# Designing a minibinder for gamma-glutamylcyclotransferase

The target is gamma-glutamylcyclotransferase from Asteroidea.

Target sequence: MSFLYFAYGSNLLRERIHISNPSAVFVAAAKLNNYRLGFCIKPEWKENLTRWRGGAGTIVKSEGDSVWGVVWKLDSTDLESLDKQEGVHEGVYRRLEHLQVTAATSQSILECISYQFKDPFFVKPSPYYLKVIKMGALQNNLPEEYRRYLDSIEDNGYSGPLPVFDEIMRNVKL

Starting binder sequence: QDASSLTREEVRELLFEFLRENFGSEAAEYEEFFESRLGSFSADILALMAEILEAHRRGKINAEQALSYLRFANISN

All structures and outcomes described here come from computation, and none has been measured in the laboratory.

## The C-terminal tail and the helices before it

Step 1 makes N74Y+I75N in the binder's tail, and predicted affinity stays about the same. Tyr74 keeps a backbone hydrogen bond to target Arg51 and adds packing against target Lys84 and Gln85. Asn75 trades isoleucine's packing against target Glu86, Val92 and Tyr93 for hydrogen bonds to Arg51, Gln85 and Glu86. Gains and losses may cancel, and the starting sequence remains the working design.

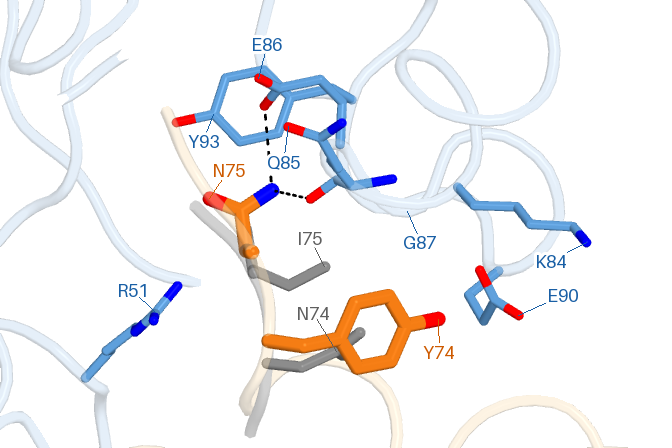
N74Y+I75N near target Arg51, Gln85 and Glu86, with old side chains in gray, new ones in orange and target residues in blue. Each close-up shows one of several predicted models, with close polar atoms joined by dashes; the description keeps to bonds found in a majority of the models.

Step 2 introduces D44R in helix 3, and the modelled interaction gets weaker. Binder Asp44 forms a salt bridge with target Arg51 and rests against target Pro163 and Val164. The variant cannot be placed reliably, but reversing the charge probably turns attraction to Arg51 into repulsion, which nearby target Glu167 does not appear to offset. Asp44 stays.

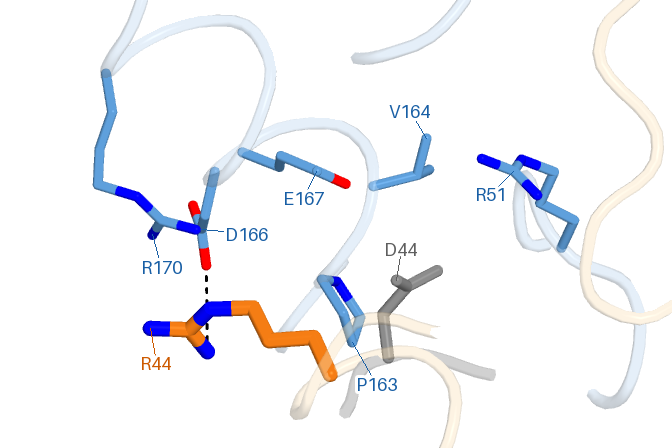
D44R beside target Arg51, Pro163, Val164 and Glu167.

In step 3, F72Y in helix 4 leaves computed binding essentially unchanged. Both rings lie against target Lys42, Trp45, Glu90 and Val92. Tyrosine adds a hydrogen bond to the Glu90 backbone, while binder Ser76 loses one to target Arg16. The substitution is not kept.

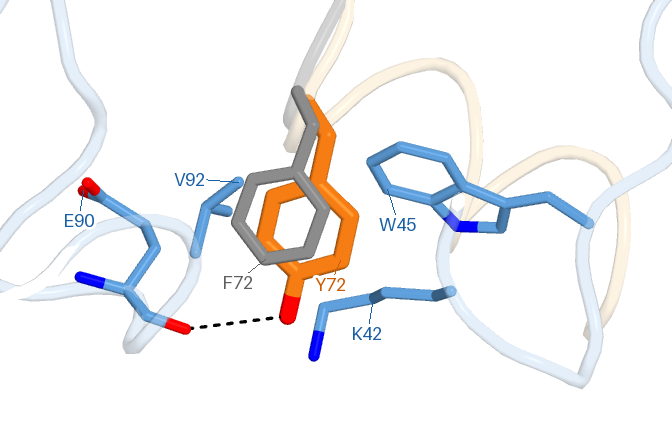
F72Y among target Lys42, Trp45, Glu90 and Val92.

Step 4, R71G in helix 4, is expected to reduce affinity sharply. Binder Arg71 only grazes target Glu90, and the variant has no dependable bound structure, so contacts do not explain the size of the loss. Glycine's flexibility may destabilize the helix that leads into the tail. Arg71 is retained.

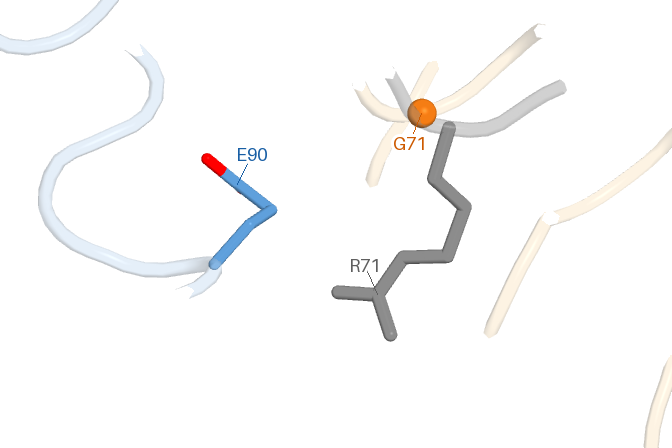
R71G near target Glu90.

Step 5 pairs D44S+I45S in helix 3, with no appreciable change in predicted affinity. Two serine hydrogen bonds to target Arg51 replace the salt bridge from Asp44 and the packing from Ile45. Ser44 also bonds to target Glu167, whose negative charge lies close to that of the original aspartate. These polar contacts may compensate for what is lost, but the pair is not adopted.

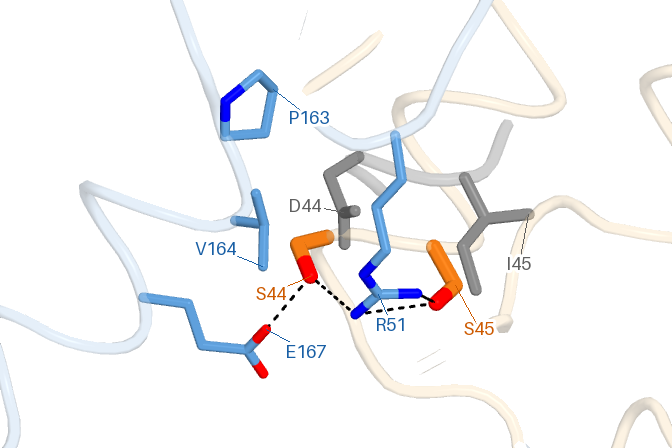
D44S+I45S with target Arg51, Pro163, Val164 and Glu167.

With L48Q in helix 3, step 6 sends computed binding down. Binder Leu48 sits against target Leu49, Thr50 and Arg51. The variant's placement is uncertain, though a polar amide plausibly covers this stretch less well than leucine's hydrocarbon. The working design keeps Leu48.

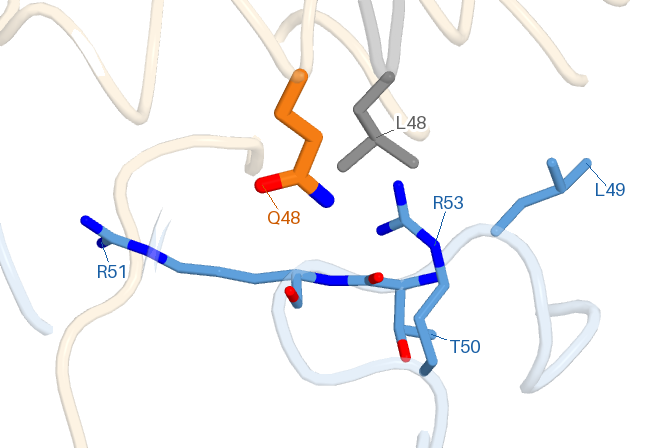
L48Q facing target Leu49, Thr50, Arg51 and Arg53.

Step 7 combines D44W+I75A, which is expected to hurt binding. No trustworthy model shows the new contacts. Tryptophan cannot reproduce the salt bridge to target Arg51, and alanine offers less surface than isoleucine to target Glu86, Val92 and Tyr93. Either substitution could be responsible, and both are discarded.

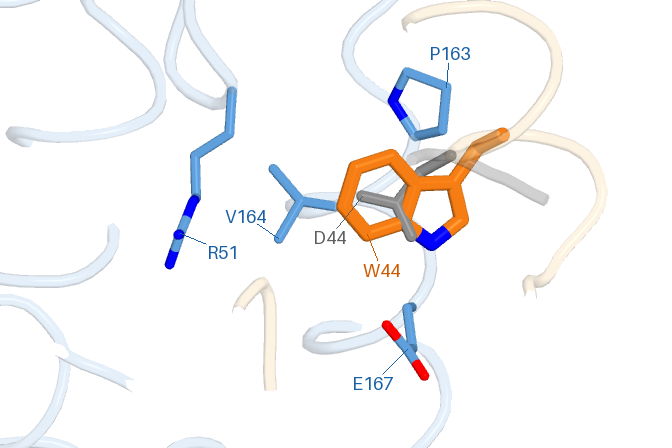
D44W near target Arg51, Pro163, Val164 and Glu167.

## Helix 4 and its flanking loops

Step 8 places K60F in the loop before helix 4, and the modelled interaction holds steady. Neither side chain makes a lasting contact with the target, so the ring presumably has nothing to bury itself against. The binder retains Lys60.

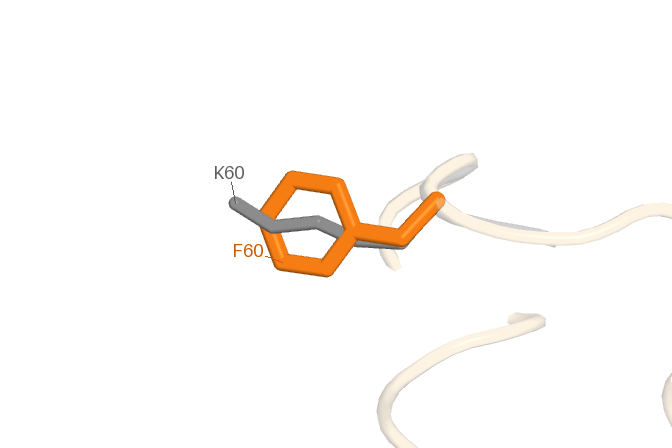
K60F with the old binder laid onto the new pose and no target residue close enough to draw.

Step 9 makes F72H, and predicted affinity increases. His72 still meets target Trp45, Glu90 and Val92, though here it no longer touches Lys42. Binder Ser68 gains a hydrogen bond to target Trp45, and binder Asn77 gains contact with target Tyr8. A smaller, polar ring may suit this partly charged patch better than phenylalanine or tyrosine does. His72 enters the working design.

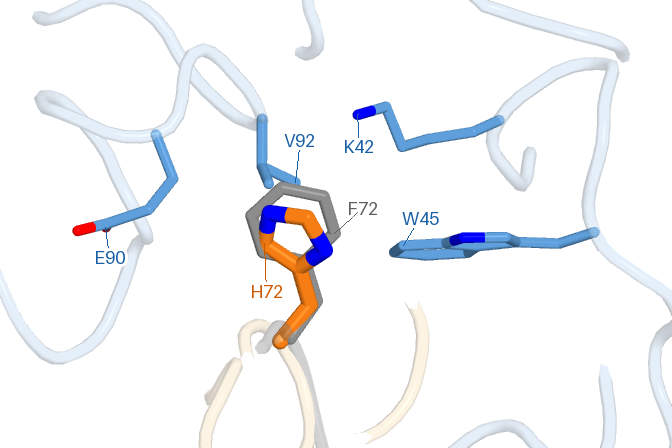
F72H among target Lys42, Trp45, Glu90 and Val92.

In step 10, N74H in the tail is expected to enhance affinity. Like the asparagine it replaces, His74 bonds through its backbone to target Arg51 and through its side chain to the backbone of target Lys84. Elsewhere, binder Leu48 recovers a contact with target Leu49 lost in step 9, but the local contacts do not explain the gain. His74 is carried forward.

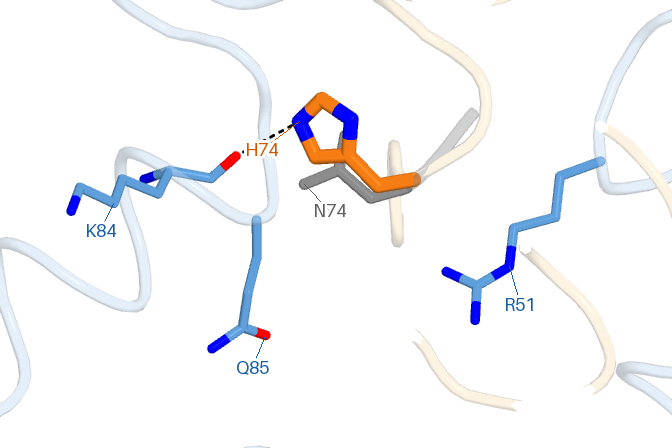
N74H beside target Arg51, Lys84 and Gln85.

## Around target Arg51 and Tyr93

Step 11 shortens two side chains with I45V+I75V, and computed binding goes up. Val45 makes lighter contact with target Arg51, which gains a hydrogen bond from binder Ser42. Val75 preserves isoleucine's packing against target Glu86, Val92 and Tyr93. Binder His72 now bonds to the backbone of target Glu90, although binder Asn77 loses hydrogen bonds to target Tyr8 and Gly57. The smaller residues may let their neighbors settle differently, but neither can be credited alone. Both join the working design.

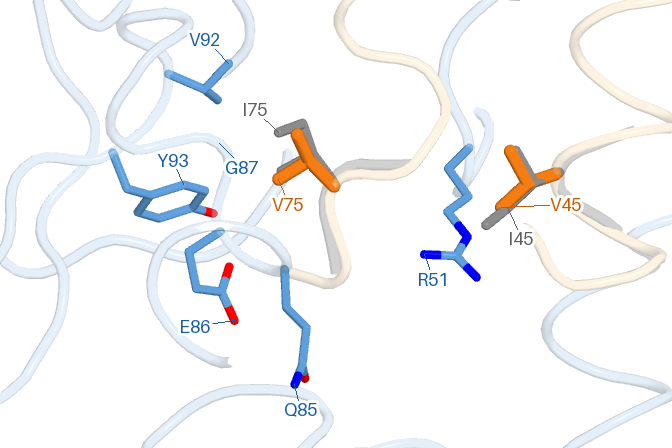
I45V+I75V with target Arg51, Glu86, Val92 and Tyr93.

Step 12 changes the terminal residue with N77H, and predicted affinity hardly moves. Histidine preserves asparagine's backbone hydrogen bonds to target Ser10, Glu86 and Tyr129, as well as its side-chain bond to target Tyr93, and adds packing against Tyr129. Much of this attachment runs through the backbone, which may explain the tolerance. Asn77 remains.

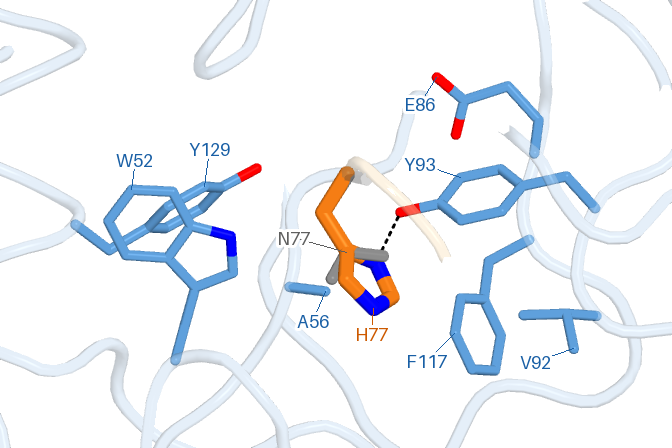
N77H among target Trp52, Ala56, Glu86, Tyr93 and Tyr129.

## The helical face and the tip of the tail

Step 13 makes F33W+Y69L in helices 2 and 4, and the modelled interaction gets stronger. Trp33 retains phenylalanine's contact with target Glu90 and adds a hydrogen bond, for which its indole supplies a donor. Leu69 covers target Trp45 and Leu49 as tyrosine does, but gives up a bond to the backbone of target Lys46. Nearby, binder Ile61 now touches Lys46, and binder Gln65 and Ser68 form hydrogen bonds with target Glu44. The benefit could come from either site, and both substitutions are kept.

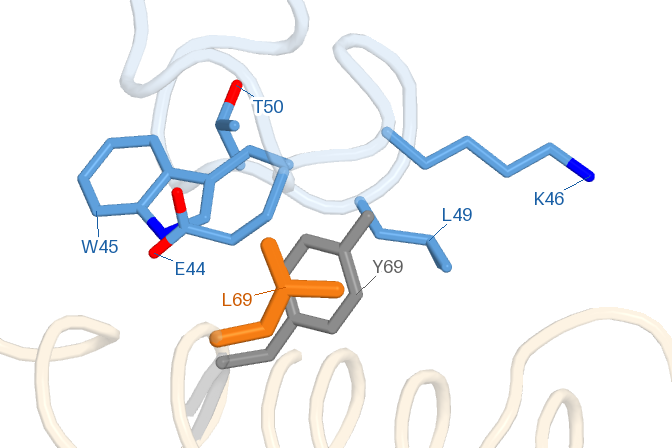
Y69L beside target Glu44, Trp45, Lys46 and Leu49.

In step 14, L48V makes predicted affinity decrease. Valine touches target Thr50 and Arg53 but loses leucine's contacts with Leu49 and Arg51. Together with the glutamine result, this suggests that binder position 48 needs both reach and nonpolar character. Leu48 stays.

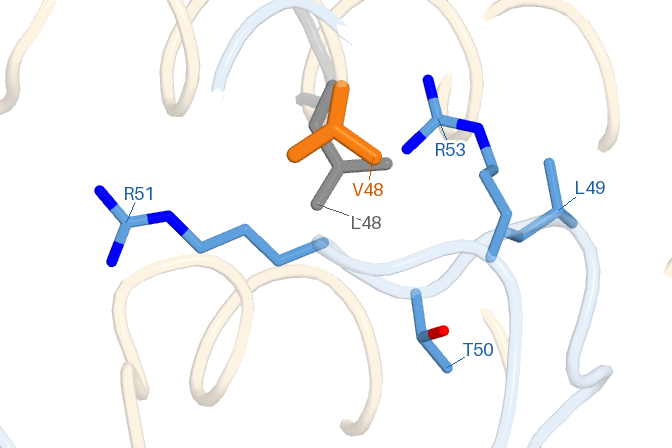
L48V facing target Leu49, Thr50, Arg51 and Arg53.

Step 15 tries A28G+N77H, and computed binding is about level with that of the working design. Binder position 28, in helix 2, has no consistent target contact with either residue. His77 this time forms side-chain hydrogen bonds to target Tyr8, Glu86 and the Gly57 backbone, while giving up the bond to Tyr93 and packing against Trp52, Ala56 and Tyr129. The exchange appears roughly even, and neither substitution is kept.

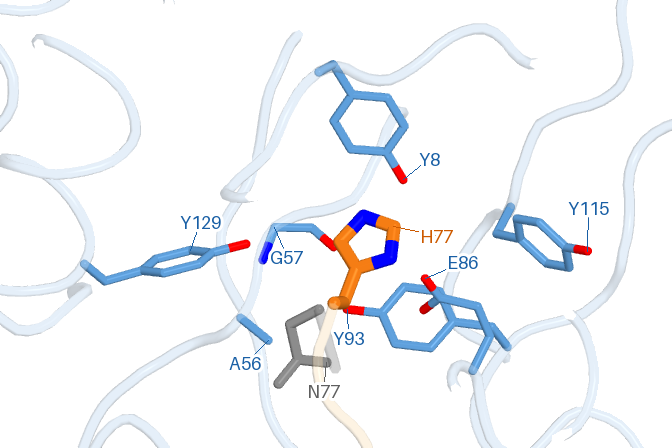
N77H among target Tyr8, Gly57, Glu86, Tyr93 and Tyr129.

## The whole interface

The best design carries F33W+I45V+Y69L+F72H+N74H+I75V, and its modelled interaction is far stronger than that of the starting binder.

Final binder sequence: QDASSLTREEVRELLFEFLRENFGSEAAEYEEWFESRLGSFSADVLALMAEILEAHRRGKINAEQALSLLRHAHVSN

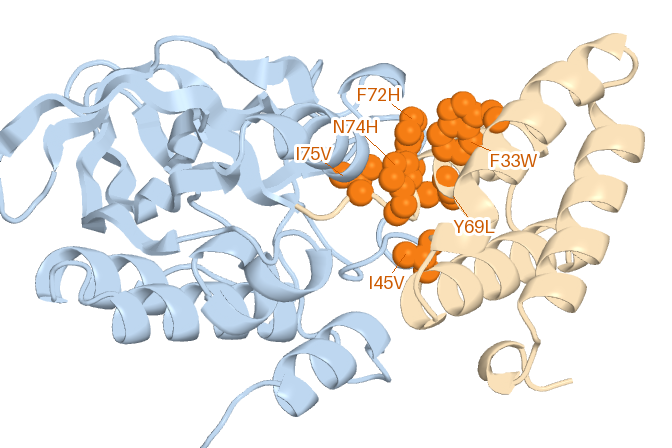
The final complex, with the target in pale blue, the binder in pale orange and side chains that differ from the start as orange spheres.

The predictions favor a binder that covers target Trp45 and Leu49 with nonpolar side chains and offers polar partners to the surrounding charges. On helix 3, this means leucine at position 48 and a partner for target Arg51 at position 44, where aspartate serves and serine is tolerated alongside Ser45. On helix 4, the models prefer histidine to larger rings at position 72. Leu69 is favored in combination with Trp33, a hydrogen bond donor to target Glu90.

In the binder's tail, the models favor His74 and a compact, nonpolar Val75, the latter tested together with Val45. Ser76 and Asn77 anchor the tip largely through backbone hydrogen bonds, and histidine at 77 brings no predicted advantage. The binder changes to avoid, by these predictions, are arginine at 44, tryptophan at 44 combined with alanine at 75, a polar or shorter residue at 48 and, above all, glycine at 71.